The target was a flagellar basal body rod protein from Desulfovibrionaceae, a component of the bacterial flagellum.

Target sequence: MVSTMDTALSALNAFSVDMAVTANNIANANTEEFNPSRVILEERPDMGGVAVQDIQEMDVQAALVETIRPELNEATGLMEQSSVMVEASGTDIATETVNMIMNQRAFEANAAVVRTQDEMIGQFMDEMV

Its site was largely helical, and the starting design was a 63-residue minibinder with two helices.

Starting sequence: NILESNYKLFKAIPPKLEEALKKNGEKVKKKKDEEVEEVVKAIELAIEAIEEIMEILDELIND

Computed backbone of the complex, before any changes:
Amino acid sequence: MVSTMDTALSALNAFSVDMAVTANNIANANTEEFNPSRVILEERPDMGGVAVQDIQEMDVQAALVETIRPELNEATGLMEQSSVMVEASGTDIATETVNMIMNQRAFEANAAVVRTQDEMIGQFMDEMV
Amino acid sequence: NILESNYKLFKAIPPKLEEALKKNGEKVKKKKDEEVEEVVKAIELAIEAIEEIMEILDELIND
């Protein structure tokens, strides 16, 4: 059985996780070889609202970019700077930015529900399961 | 408590975003790359969004 408060709290948690994943993708938008993750949400069958079902890495084939990395020089045994080709970040910054804004607004909407329920001093009754 | 757990999660994010902002800001100064400028703007937006959410969580926890 489900209450409005429980539904709103579940949504707050789900959007919080989504925002955290989105922020991590944004932070790594210029990190070579980075594969962004996405949050899979599900509707909870017995409690209502949404919950995090899974967090999956997106298999994005990004363009190759040249970078300088230390490599072992076998002749000297010393590390030397070398040019190698690596994948750029798989993050789509425009998509992540939109997702951040949407999650923030969804979070704020559910926070307003929680605030309203709290002010009513718990007059809502939780239904028995 | 879910609200407190979420607050702790978000508390760790802004330092990571600030570090990324510093790195990308240095690239903008060097190359004036339009794509890097978009990343910087997105990081700034993300920091602001996270900080606003943290204020909301703090209000809900202490209410």

One side of the site ran from target L9 through S16, M19 and A20 to A27, ending in a loop at A29 and N30. The other ran from T91 and I93 through M100, Q104 and F107 to R115 and D118. The binder's first helix followed the former, and its second lay mainly along the latter. All structures and outcomes described here were computed, and none was confirmed by experiment. Each mutant was built from, and compared with, the best design up to that point, called the template.

Mutant 1 combined the binder replacements V39→Y, A49→S and L60→Y, and ranked about level with the template. Y39 kept valine's contact with target A29, reached N30 and I93, and hydrogen-bonded to the A27 backbone. S49 stayed against target M100 and added a hydrogen bond to Q104. Y60 bonded to the backbone of target A111 but gave up leucine's packing against R115. With other contacts also lost, including binder N24's bond to target N30, gains and losses may have cancelled. The starting design remained the template.

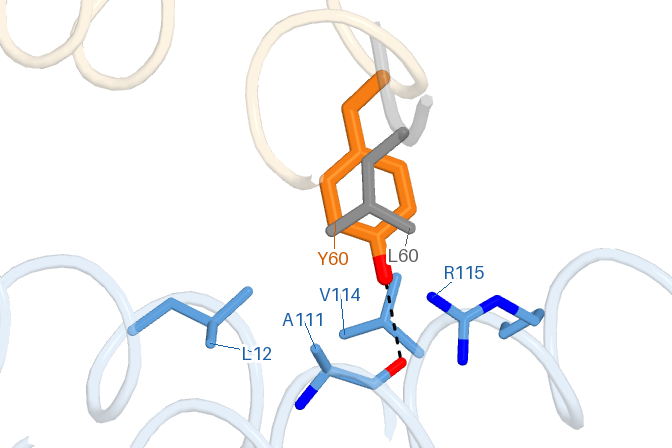
Binder L60→Y near target A111, V114 and R115, with the old side chain gray, the new one orange and target residues blue. Throughout, dashed lines are the polar contacts of just the one model drawn; the text follows the consensus of the predictions, so the two can differ.

Mutant 2, carrying E35→R, A49→I and D63→S, was predicted to bind more tightly. In the second helix, E35 had made no lasting contact, whereas the long arginine donated hydrogen bonds to the backbone of target A29 and T91. I49 extended alanine's contact with target M100 to Q104. At the binder's tip, serine removed a negative charge that had sat near target D118. Each change was chemically plausible, but their shares could not be separated. All three entered the template.

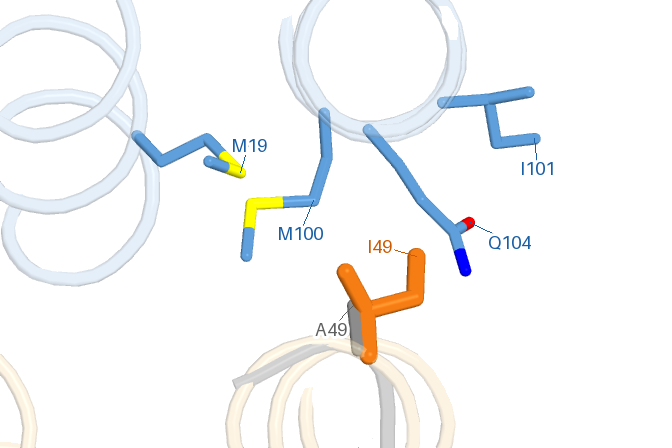
Binder A49→I among target M19, M100, I101 and Q104.

With R35→F in mutant 3, predicted affinity fell sharply. Arginine had bonded to the target's loop backbone, and the mutant could no longer be placed reliably on the target. A phenyl ring cannot donate such hydrogen bonds, which probably accounted for the loss. R35 was kept.

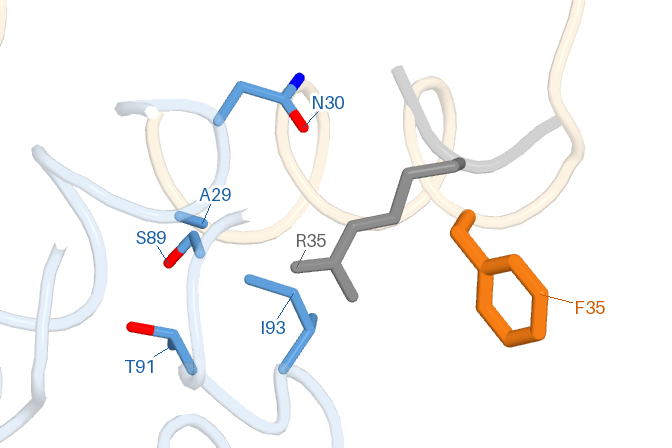
Binder R35→F, overlaid on the template's pose near target A29, T91 and I93.

Mutant 4, L9→I, left the modelled interaction essentially unchanged. Leucine in the first helix had rested against target S16 and A20, while isoleucine only grazed A20. That packing apparently contributed little, and the template retained leucine.

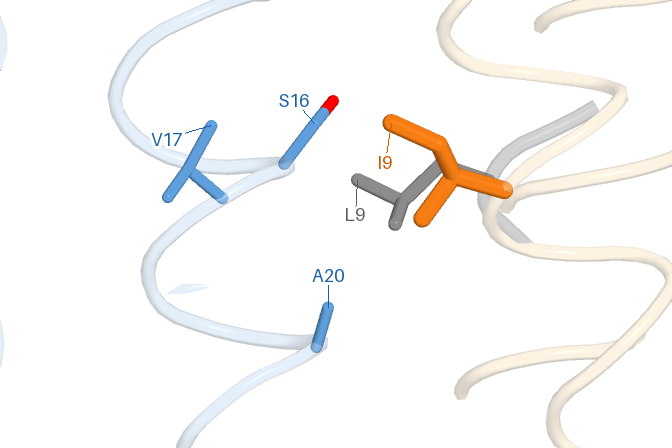
Binder L9→I beside target S16, V17 and A20.

In mutant 5, L45→H made no clear difference to the ranking. Histidine lay against target I101 as leucine had, and binder E38 gained a contact with target I93. This part of the second helix seemed able to accept a more polar side chain, though the replacement was not adopted.

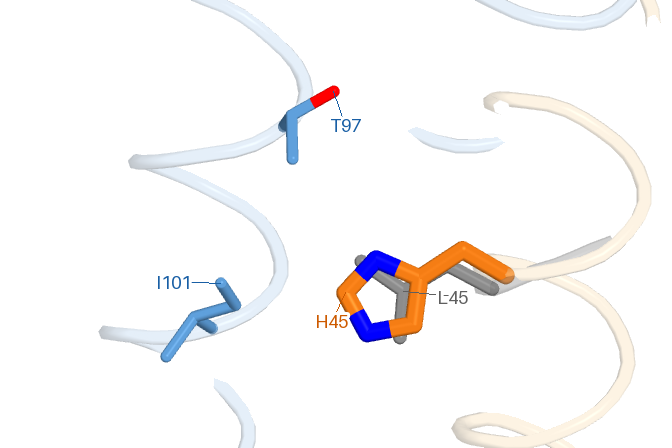
Binder L45→H next to target T97 and I101.

Predicted affinity held steady in mutant 6, I50→V. Valine, one carbon smaller, only brushed target M100, against which isoleucine had packed. Close contact here appeared dispensable, and I50 stayed.

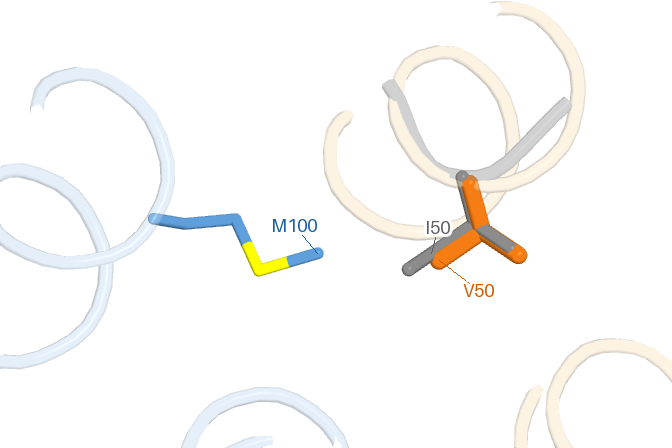
Binder I50→V facing target M100.

Mutant 7, L17→V, ranked far lower. Leucine had reached from the first helix to target A23 and A27, and with valine no dependable binding arrangement emerged. Alanines offer so little side chain that a partner must reach in to meet them. Valine, shorter and less suited to a helix, probably could not, and it was discarded.

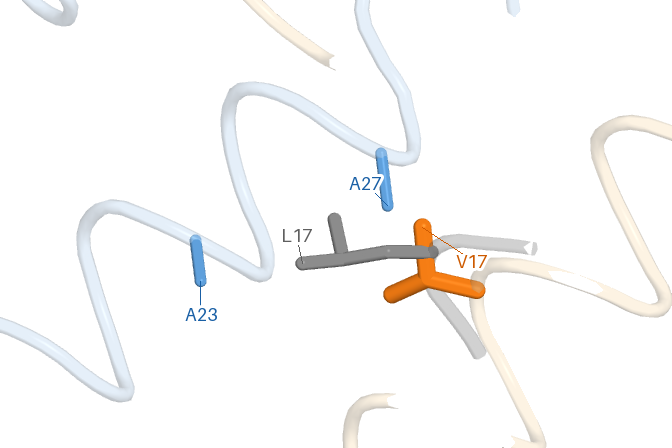
Binder L17→V, overlaid on the template's pose at target A23 and A27.

The replacement F10→L in mutant 8 was predicted to boost binding. Phenylalanine had touched target S16 and M19, and leucine kept only S16. However, its neighbours gained contacts: binder I2 and N6 with target N13, and binder L9 with target V17. Removing the bulky ring may have let the first helix settle more closely along the target. This mutant became the template.

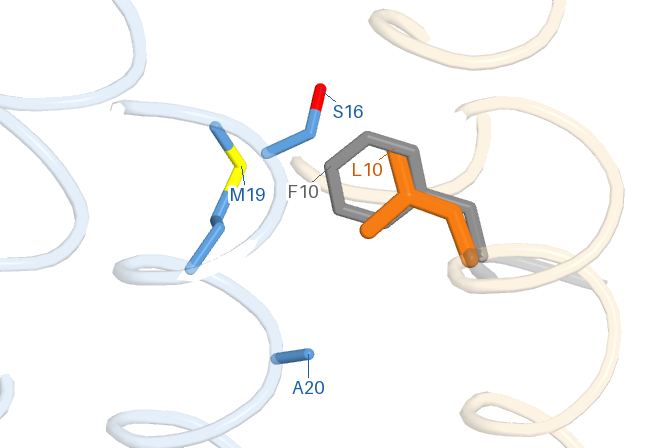
Binder F10→L beside target S16, M19 and A20.

For mutant 9, V39→I, the modelled interaction got much weaker. Valine had nestled against target A29 and I93, but isoleucine met I26 and T97, with the binder in a different pose. Size alone was an unlikely cause, since the larger tyrosine had been tolerated in mutant 1, albeit alongside other replacements and on an earlier template. Isoleucine's particular shape may have fitted poorly. V39 remained.

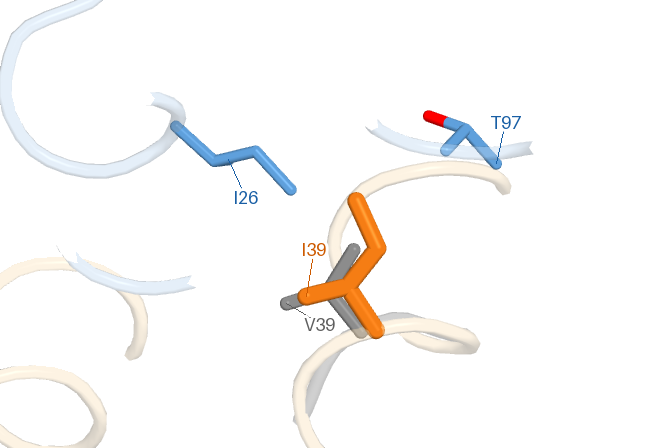
Binder V39→I near target I26 and T97, with the old binder superimposed on the new pose.

Mutant 10 introduced R35→V and was predicted to bind far more weakly. Arginine's bonds to the target's loop backbone were no longer possible, and the binder's placement became uncertain. A small hydrophobic residue had now fared as badly as a large one, suggesting that this position depended on arginine's reach and hydrogen bonding. The template was unchanged.

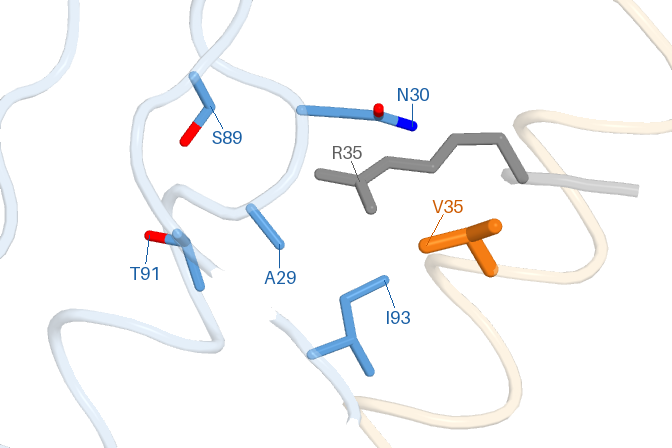
Binder R35→V, overlaid on the template's pose near target A29, T91 and I93.

Mutant 11, I43→M, ranked alongside the template. Isoleucine had only skimmed target I26, whereas the longer, flexible methionine packed against I26 and A27. Meanwhile binder L17 lost its contact with target A23, so methionine may simply have redistributed the packing. It was not carried forward.

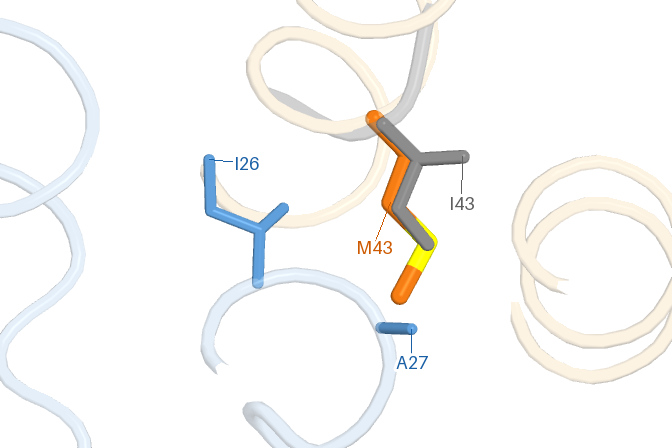
Binder I43→M next to target I26 and A27.

K27→V, in mutant 12, had no appreciable effect on predicted binding. Lysine in the first helix had made glancing contact with target N30, and valine made no persistent contact. Binder R35 also lost its bond to the target T91 backbone, which suggested that this particular bond was expendable. The template stayed as it was.

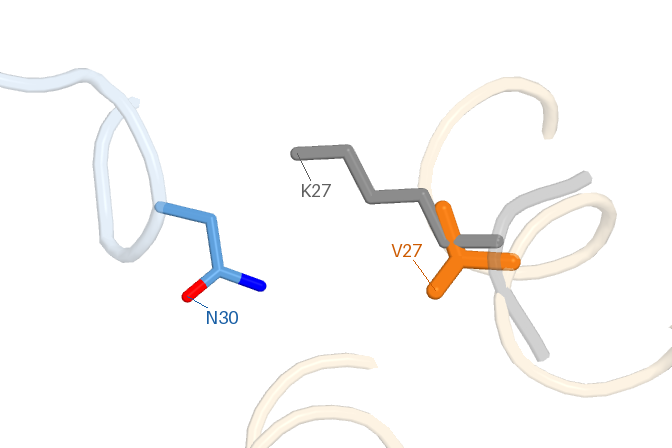
Binder K27→V near target N30.

With K27→I in mutant 13, predicted affinity rose. Isoleucine, like lysine, only grazed target N30, so the contacts did not explain the gain. Nor was exchanging the charge for any hydrophobic group sufficient, given the result with valine. I27 joined the template.

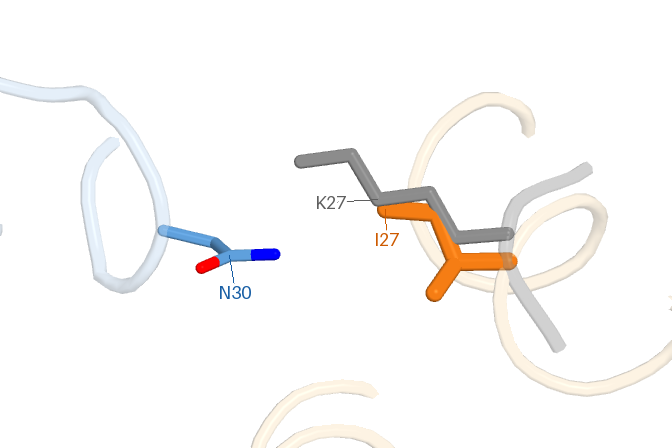
Binder K27→I near target N30.

Mutant 14 brought together P15→K, V36→T and I53→V, and its modelled interaction was about as strong as the template's. Neither residue at binder position 15 engaged the target. Threonine's hydroxyl turned valine's faint contact with target N30 into a hydrogen bond, and binder R35 also bonded to N30. V53 held on to target M19 and F107 but lost Q104. The added polar contacts brought no net benefit in this combination, and none of the replacements was kept.

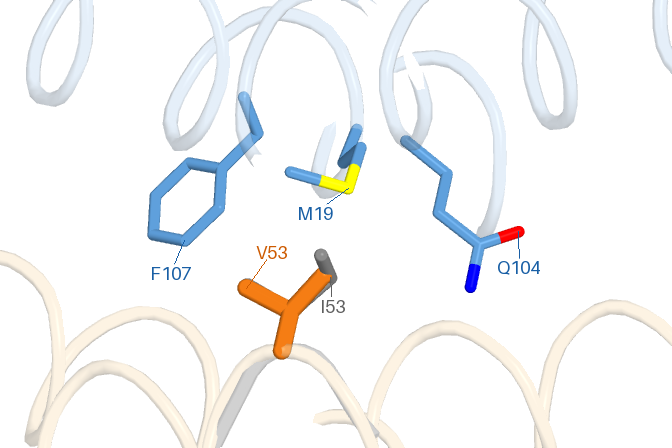
Binder I53→V among target M19, Q104 and F107.

Mutant 15, N24→D, ranked much the same as the template. Aspartate preserved asparagine's hydrogen bond to target N30 and packed against that residue too. Both side chains can accept a hydrogen bond from an amide, which probably made them interchangeable here. N24 was retained.

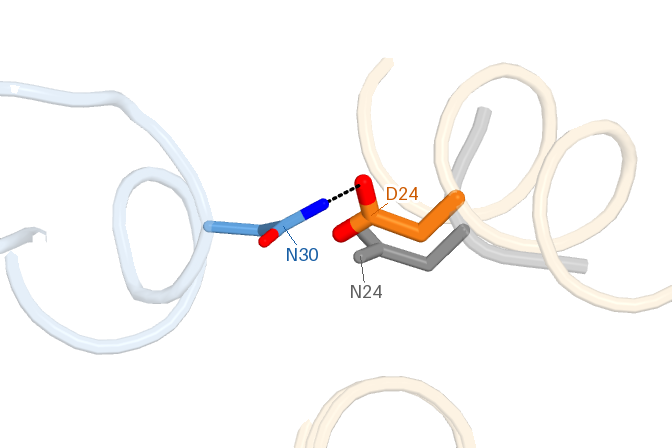
Binder N24→D facing target N30.

Together, E52→D, L57→R and E59→Q in mutant 16 were predicted to diminish binding greatly. The shorter D52 hardly reached target Q104, to which glutamate had hydrogen-bonded despite the like charge of nearby E108. R57 abandoned leucine's hydrophobic contact with target F107. Neutral Q59 could not maintain the salt bridge to target R115. Any of these losses along the second helix could have mattered, and none was tested alone. The template was left intact.

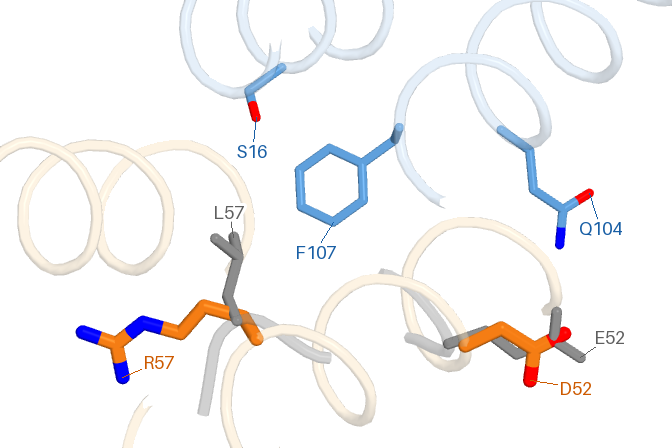
Binder E52→D and L57→R with target S16, Q104 and F107.

Mutant 17, with N24→D, L45→I and E48→D, showed no real change in predicted affinity. D24 again bonded to and packed against target N30. I45 lost leucine's contact with target I101 and merely brushed T97, while neither acid at position 48 had a stable partner on the target. As with histidine earlier, position 45 seemed permissive. These replacements were set aside.

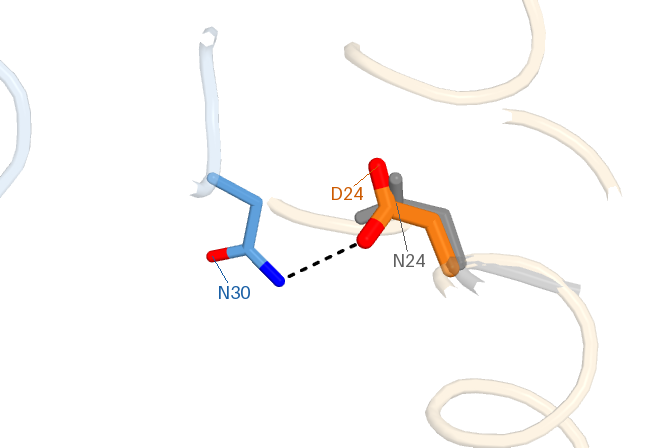
Binder N24→D beside target N30.

In mutant 18, I53→V on its own neither raised nor lowered the ranking appreciably. Valine kept isoleucine's contacts with target M19 and F107 but not Q104, and binder I50 lost touch with target M19. The smaller side chain apparently covered enough of this hydrophobic patch. I53 stayed in place.

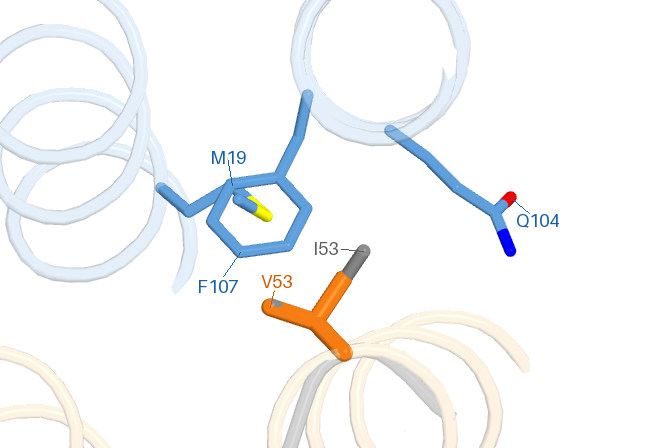
Binder I53→V against target M19, Q104 and F107.

Mutant 19 carried L9→F, I13→V and N24→T, and ranked much lower. The binder shifted: position 9 moved from target V17 and A20 to N13, and position 13 from target A20 to S16. T24 lost asparagine's bond to target N30 and only skimmed A23, I26 and A27. Binder I2, N6 and L17 also lost contacts. The first helix seemed to have slipped out of register, though no single replacement could be blamed, and none was kept.

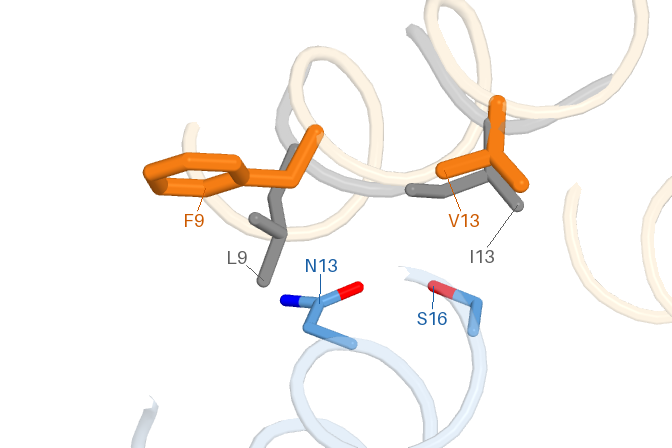
Binder L9→F and I13→V near target N13 and S16, with the old binder superimposed on the new pose.

The best design overall was therefore mutant 13, which differed from the start by F10→L, K27→I, E35→R, A49→I and D63→S. It ranked far higher than the starting design, and its interface was predicted with confidence.

Final sequence: NILESNYKLLKAIPPKLEEALKKNGEIVKKKKDERVEEVVKAIELAIEIIEEIMEILDELINS

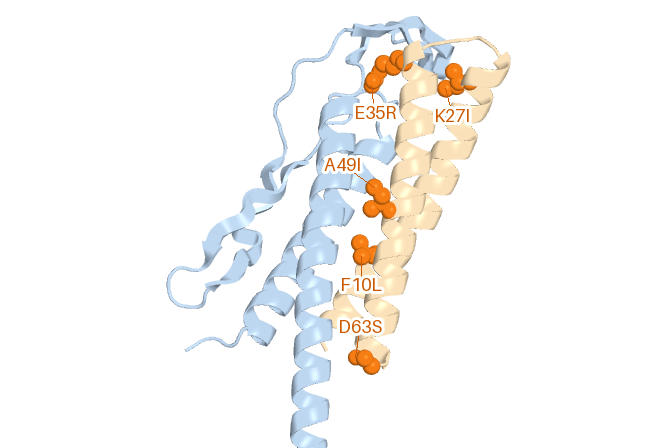
The final complex, with the target pale blue, the binder pale orange and side chains that differ from the start as orange spheres.

Taken together, the predictions favored a binder with aliphatic side chains along the target's alanine-rich helix and a long hydrogen-bond donor at the adjoining loop. The clearest preferences at binder positions were leucine at 17 to reach target A23 and A27, arginine at 35 for the A29 backbone, and valine over isoleucine at 39, against A29 and I93. Leucine was preferred to phenylalanine at 10, beside target S16 and A20. Isoleucine was favored at 27 for reasons that remained unclear, and either asparagine or aspartate served at 24, opposite target N30.

Along the second helix, the favored design placed hydrophobic I49, I53 and L57 over the patch formed by target M19, M100 and F107. Its polar partners were binder E52 for target Q104, E59 for R115, and an uncharged S63 hydrogen-bonded to D118. Support for I49, E52, L57, E59 and S63 came only from combined replacements, while binder positions 43, 45, 50 and 53 tolerated the alternatives tried. The predictions argued against shortening L17, making position 35 hydrophobic, putting isoleucine at 39, changing positions 9, 13 and 24 together in a way that displaced the first helix, or giving up the contacts of E52, L57 and E59 at once.